Student: The site has a phenylalanine on a loop, amid otherwise mostly helical residues. The target is a bacterial four-helix bundle protein: MRNFRELEIWQLGMQLAIKIYPLTEDWPQVHLFRLTAQILGASSAVPTNIAEGCGRSSDRDFKRYLEYALGEAFETETQVLLAFSYKLLTENEKDELIEDLHLLQRKINAFIQAIK

The starting design is a three-helix minibinder: DLTVREVYRARFNGWVEAGKQGDAQKMRETMQLFKDAANADPSEPLSVRLSKLKSALDEILSK

Predicted complex (target, then binder):
């Protein structure tokens, strides 16, 4: 039985969200209900969906939650690129986050493909 | 302004703690504030949306 805290994909998702959060704290107030809420919602949803998936009784439901998590990881990437276009992230911050996101996306997808 | 950031901070910290405790349901519950904020009805005045978030913060602080 999987403890979700032992899964690498959950650990990477948590690390990503924890890296993103402090970067948003000084973003202009105009973003609080849009870009800030969107990136915090999408990034925290990745490990949240993984954790909930581990509690599902069937492999089909587990796979479905992992697919939700992957979708949230792609949403997070979109929000990072948008934040960079608004000059809310430096190029180095954006590049580091995108690298982390691509690794996370690959590993989630590999995990999904392993579930029969 | 500061009140909304305090709500976000409190909810994010609660989310991290729920993860450390292995509580997936609490992770969902604490994260949901951000999804709700992102999905707020844009036709609602900003003051109404802020009031809803302030009510959530007041509940947190009263505990």
């Amino acid at each position: 039985m999987r403890n979700f805290r032992e899964l690498e994909i959950w650990q990477l998702g948590m690390q990503l969200a924890i890296k993103i959060y402090p970067l948003t704290e000084d973003w202009p107030q105009v973003h609080l209900f849009r870009l800030t809420a969107q990136i915090l919602g999408a990034s925290s949803a990745v490990p949240t969906n993984i954790a909930e998936g581990c509690g599902r009784s069937s492999d089909r439901d587990f796979k479905r939650y992992l697919e939700y998590a992957l979708g949230e990881a792609f949403e997070t990437e979109t929000q990072v690129l948008l934040a960079f276009s608004y000059k809310l992230l430096t190029e180095n911050e954006k590049d580091e986050l995108i690298e982390d996101l691509h690794l996370l996306q690959r590993k989630i997808n590999a995990f999904i493909q392993a579930i029969k | 302004d500061l009140t909304v950031r305090e709500v976000y901070r409190a909810r994010f910290n609660g989310w991290v703690e729920a993860g450390k405790q292995g509580d997936a349901q609490k992770m969902r519950e604490t994260m949901q504030l951000f999804k709700d904020a992102a999905n707020a009805d844009p036709s609602e005045p900003l003051s109404v949306r802020l009031s809803k978030l302030k009510s959530a913060l007041d509940e947190i602080l009263s505990k």

How should I read what follows?

Tutor: All structures and outcomes here are computed, and no affinity is measured. Each trial makes substitutions in the working design, the best binder so far, and is compared with it.

Student: First come G19L and A24S. Binder Gly19 grazes target Phe4, Arg5 and Trp10, while Ala24 rests against target Ala51 and Glu52. Would one anticipate a drop in predicted binding?

Tutor: Yes, a large drop is predicted, so both are discarded. No reliable bound arrangement emerges. Larger side chains may crowd this close approach, but neither can be blamed individually.

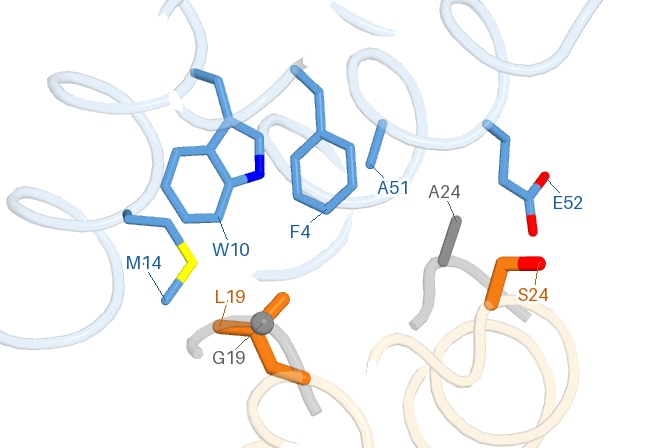
G19L and A24S near target Phe4, Trp10, Ala51 and Glu52, with old side chains gray, new ones orange and target residues blue. These views use one predicted model apiece and draw its polar contacts as dashes; only those that persist from model to model count as bonds in the text.

Student: Binder Val4, in the first helix, touches target Leu32. Does V4T reduce predicted binding?

Tutor: No, it holds, and the working design keeps valine. Threonine has a similar branched shape and still meets Leu32.

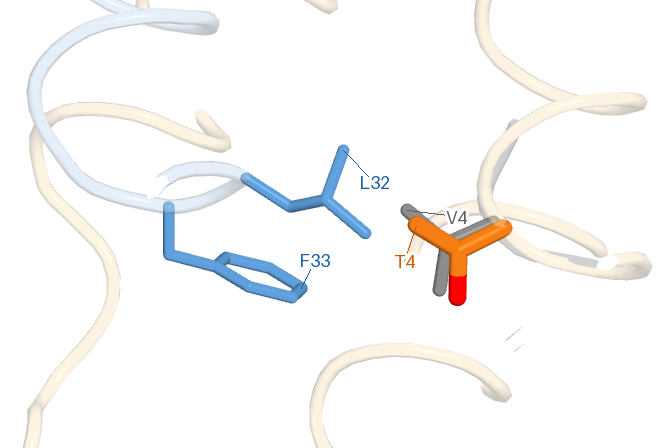
V4T with target Leu32 and Phe33.

Student: Now Y8R with A38G. Binder Tyr8 lies against target Leu32 and Thr36 and hydrogen-bonds to the Leu32 backbone. Ala38, in the second helix, touches target Ala37 and Gln38. True or false: this variant would outperform the working design.

Tutor: True, in the prediction, and both are carried forward. Arg8 keeps the Leu32 interactions but loses Thr36, Gly38 has no steady partner, and other contacts disappear. The contacts don't explain the gain.

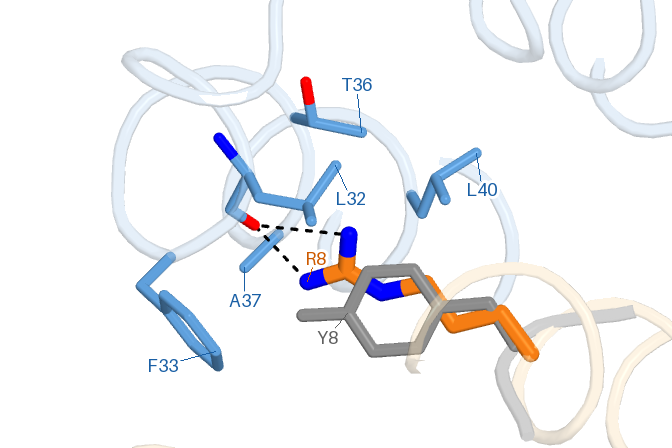
Y8R with target Leu32, Thr36 and Leu40.

Student: Binder Trp15 nestles among target Met14, Ala17, Ser44 and Pro47 and hydrogen-bonds to Thr48. Estimate whether W15F improves, impairs or maintains predicted binding.

Tutor: It likely impairs it, so tryptophan stays. Phenylalanine no longer reaches Ala17 and lacks the ring NH to bond with Thr48. Both size and that donor probably matter.

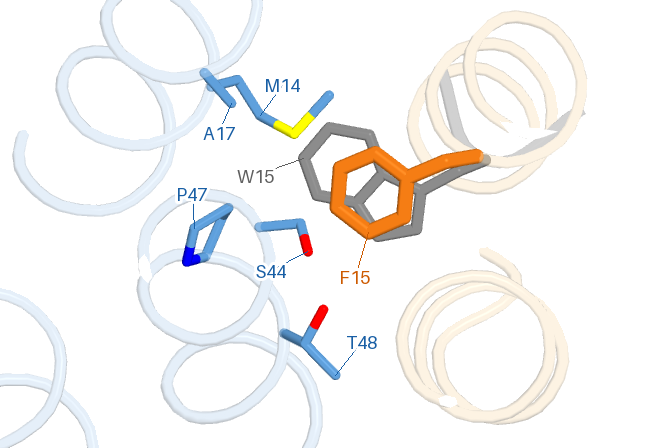
W15F with target Met14, Ala17, Ser44, Pro47 and Thr48.

Student: Binder Arg11 only brushes target Leu40 and Ser44. Would R11I be expected to bind less well?

Tutor: No, better binding is predicted, and it joins the working design. Ile11 has no steady target contact, but binder Phe34 now meets Leu40 and Ser44, and binder Arg5 pairs with target Asp26. Replacing a long, charged neighbor may help Phe34 settle.

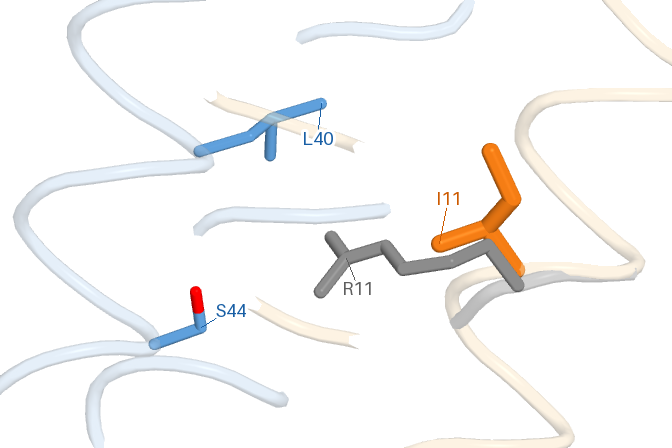
R11I with target Leu40 and Ser44.

Student: Next are M27I, M31R and L46S. Binder Met27 contacts target Phe4, Trp10, Pro47 and Thr48; Met31 covers target Ser44, Ala45 and Thr48; and Leu46, in the third helix, touches target Phe33. Do these reduce predicted binding?

Tutor: Yes, and all are discarded. Ile27 misses Trp10 and Pro47, and Ser46 leaves Phe33, although Arg31 keeps its predecessor's partners and bonds to the target's Gly41 backbone. Lost hydrophobic packing is a plausible cause, without one clear culprit.

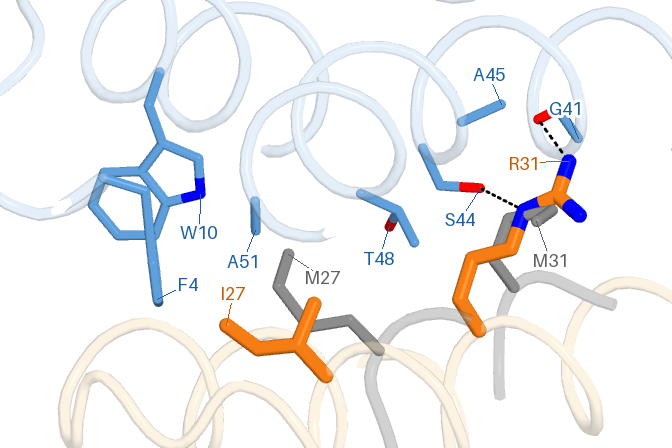
M31R and M27I with target Phe4, Trp10, Gly41, Ser44 and Thr48.

Student: V4T returns in this newer background, where binder Val4 still touches target Leu32. True or false: it would outperform the working design.

Tutor: False, the two are predicted to tie, so valine remains. Thr4 keeps Leu32 and adds a hydrogen bond to target Gln29, which may merely replace bonds to water.

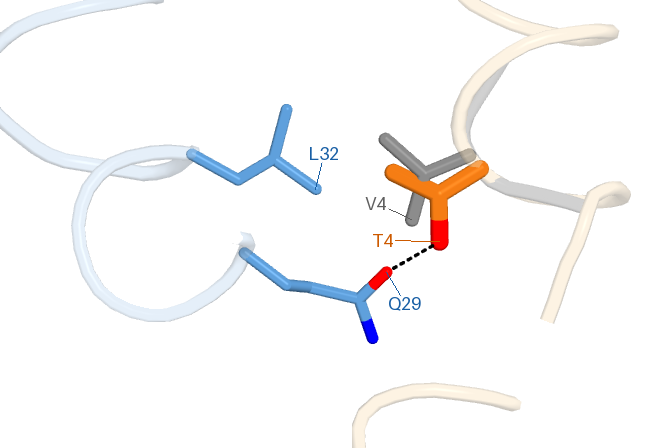
V4T with target Gln29 and Leu32.

Student: Binder Arg9 forms a salt bridge with target Glu25, and its backbone bonds to target Tyr21. What is your estimate for R9A?

Tutor: It likely maintains predicted binding and isn't adopted. The backbone bond survives while the salt bridge goes, suggesting that this charge pair contributes little.

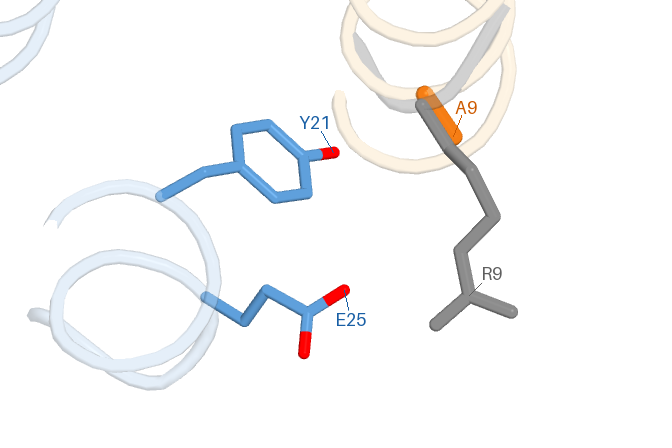
R9A with target Tyr21 and Glu25.

Student: Consider F12A with G38A. Binder Phe12 sits against target Ile18 and Tyr21, and Gly38 skims target Phe33 and Ala37. Would this variant be expected to bind less well?

Tutor: Yes, weaker binding is predicted, so neither is kept. Ala38 regains target Ala37 and Gln38, but Ala12 reaches only Tyr21. I suspect the missing ring uncovers a hydrophobic patch, though the pairing prevents certainty.

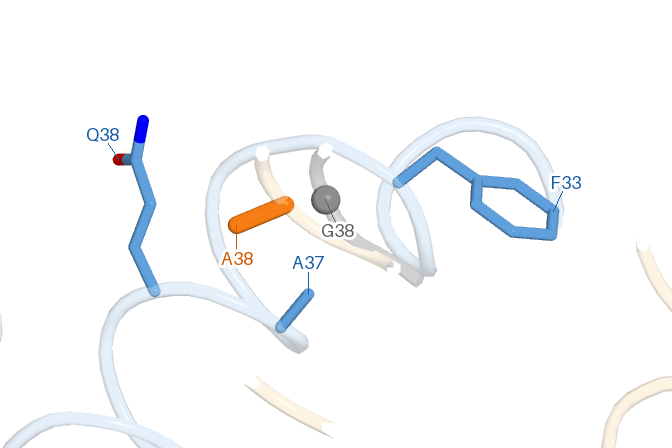
G38A with target Phe33, Ala37 and Gln38.

Student: Now R8Y, N13D and G38A. Binder Arg8 currently touches target Thr36 and Leu40, Asn13 has no steady partner, and Gly38 still skims target Phe33 and Ala37. Do they reduce predicted binding?

Tutor: No, they increase it, and all enter the working design. Tyr8 spans Leu32, Thr36 and Leu40 and bonds to the Leu32 backbone. Ala38 meets Ala37 and Gln38, while Asp13 makes no steady contact. Binder Leu50 and Leu53 also reach Phe33. Fuller packing may help, but credit can't be divided, especially as the opposite changes at 8 and 38 were favored earlier.

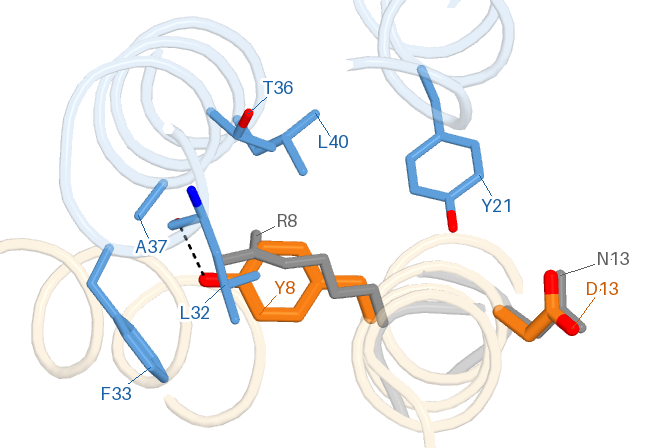
R8Y and N13D with target Tyr21, Leu32, Thr36 and Leu40.

Student: Take D23A with L46A. Binder Asp23, in a loop, grazes target Phe4, and Leu46 leans on target Leu32 and Phe33. True or false: this would outperform the working design.

Tutor: False, a tie is predicted, and neither is retained. Ala23 still grazes Phe4, and Ala46 only brushes Phe33. Other binder residues around that ring may cover it well enough.

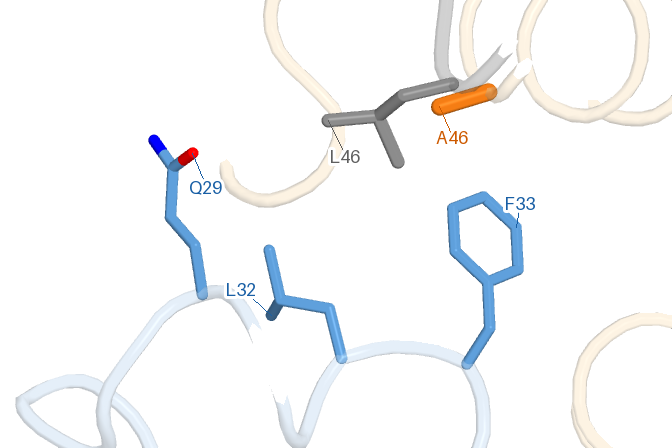
L46A with target Gln29, Leu32 and Phe33.

Student: Binder Ser51, in the third helix, has no steady target contact. Estimate the effect of S51A.

Tutor: It likely maintains predicted binding, and serine stays. Alanine makes no steady contact either, which probably explains the indifference.

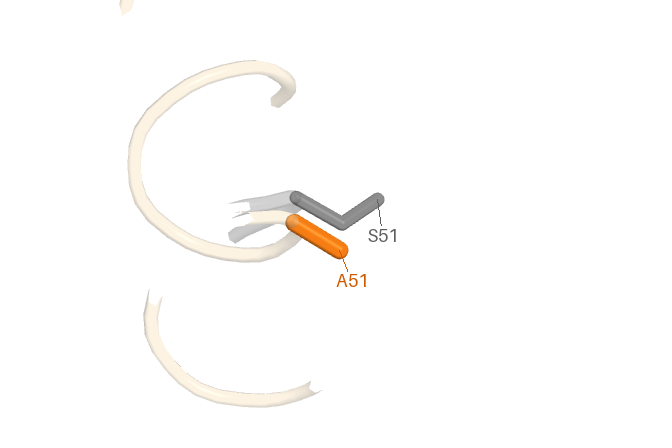
S51A, with no target residue close enough to be drawn.

Student: Next, K20D and R28H. Binder Lys20 bonds through its backbone to target Arg5. Arg28 lies along target Thr48 and Glu52, hydrogen-bonds to Asn49 and forms a salt bridge with Glu52. Would one anticipate a loss of predicted binding?

Tutor: No, comparable binding is expected, so the working design stands. Asp20 keeps the backbone bond, which needs no particular side chain. His28 touches and hydrogen-bonds to Glu52 alone, apparently enough here.

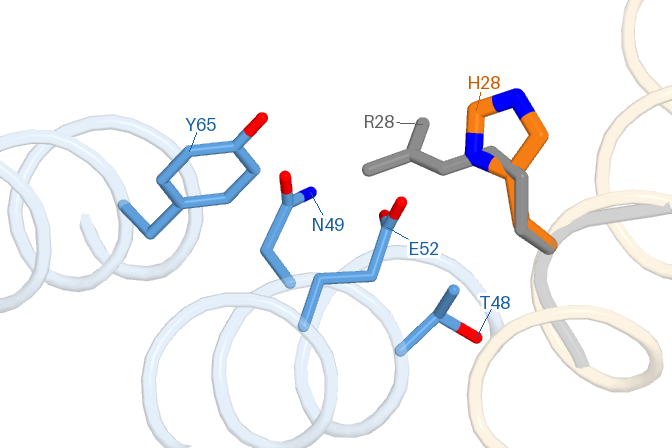
R28H with target Thr48, Asn49 and Glu52.

Student: What about K20L, R28K and F34A? Binder Lys20 and Arg28 have those same partners, and Phe34 rests on target Leu40. Do they reduce predicted binding?

Tutor: Yes, greatly, and none is kept. Leu20 retains the backbone bond, Lys28 scarcely reaches Thr48 and Glu52, and Ala34 only skims target Ala37 and Gly41. Binder Tyr8 also loses its packing against Leu32 and Leu40. Since 20 and 28 just tolerated changes, I suspect F34A, though it isn't isolated.

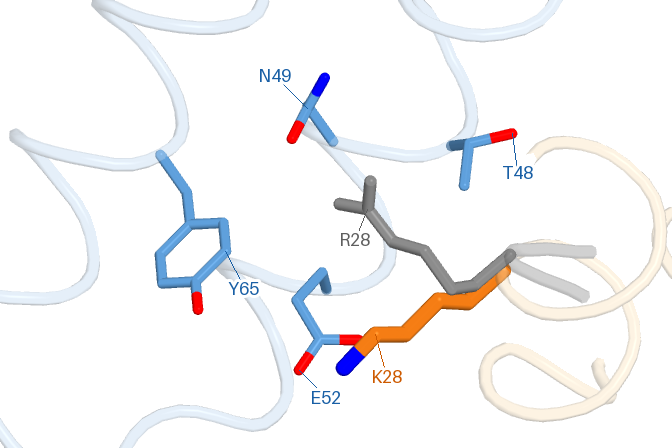
R28K with target Thr48, Asn49 and Glu52.

Student: R28S alone shortens the binder arginine that meets target Thr48, Asn49 and Glu52. True or false: it would outperform the working design.

Tutor: False, they are expected to tie, and arginine remains. Serine keeps only a hydrogen bond to Glu52, so the salt bridge and packing seem dispensable.

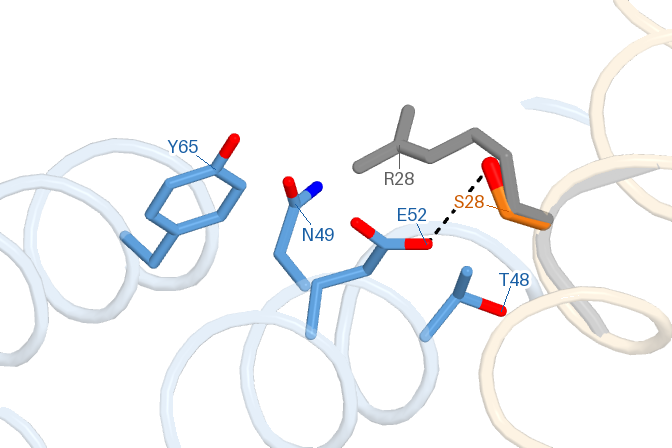
R28S with target Thr48, Asn49 and Glu52.

Student: F34R replaces the binder ring resting on target Leu40. Would you estimate that it improves, impairs or maintains predicted binding?

Tutor: It likely impairs it severely, so phenylalanine stays. Arg34 still touches Leu40, but binder Tyr8 loses target Thr36 and Leu40, and binder Phe12 loses target Ala17. The ring probably supports neighboring packing in a way that neither a charged chain nor a small alanine can.

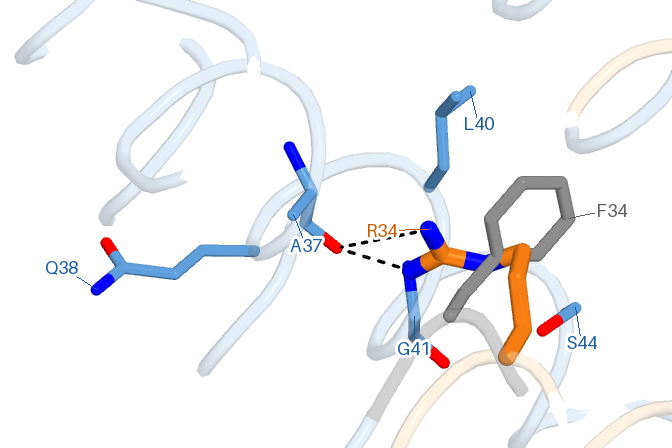
F34R with target Ala37, Leu40, Gly41 and Ser44.

Student: Now V4F with A38Q. Binder Val4 touches target Gln29 and Leu32, and Ala38 touches target Ala37 and Gln38. Would this variant be expected to bind less well?

Tutor: No, comparable binding is predicted, and neither is adopted. Both larger residues keep the same partners, suggesting spare room but little to gain by filling it.

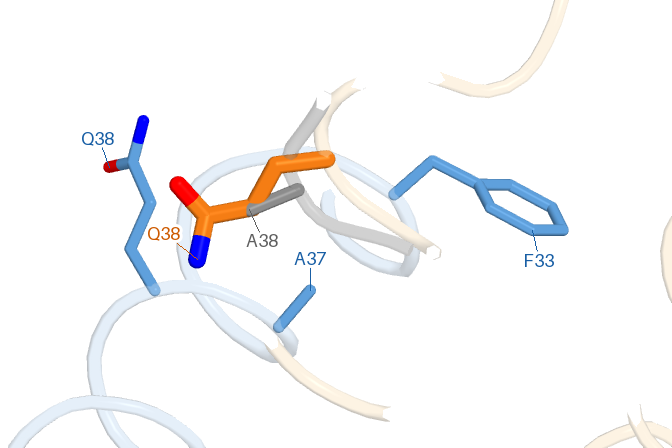
A38Q with target Phe33, Ala37 and Gln38.

Student: Which design is best overall?

Tutor: The working design from the tenth trial: DLTVREVYRAIFDGWVEAGKQGDAQKMRETMQLFKDAANADPSEPLSVRLSKLKSALDEILSK

It is predicted to bind far better than the start, with a confidently modelled interface. Positions 8 and 38 have reverted, leaving only R11I and N13D. Neither residue steadily touches the target, so their influence is presumably indirect, and only R11I was tried alone.

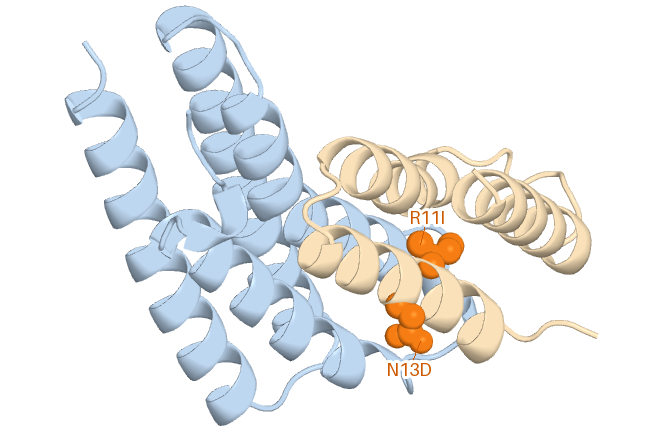
The final complex, with the target pale blue, the binder pale orange and side chains that differ from the start as orange spheres.

Student: So what does this target want from a binder?

Tutor: The predictions favor a hydrophobic, aromatic center. The clearest cases are binder Trp15, which fits between target Met14 and Pro47 and bonds to Thr48, and binder Phe34 on target Leu40. Isoleucine is preferred to arginine at binder position 11.

Combined substitutions give less certain support for binder Phe12 against target Ile18 and Tyr21, methionines at 27 and 31 around target Thr48, and small residues at 19 and 24. Binder Tyr8 fits over target Leu32, though arginine can serve. The binder's third-helix leucines surround target Phe33, yet Leu46 can shrink to alanine.

Binder positions 4, 20, 38 and 51 appear tolerant, and the salt bridges from 9 and 28 optional. Above all, the predictions argue against shrinking the central rings or putting a charge at 34.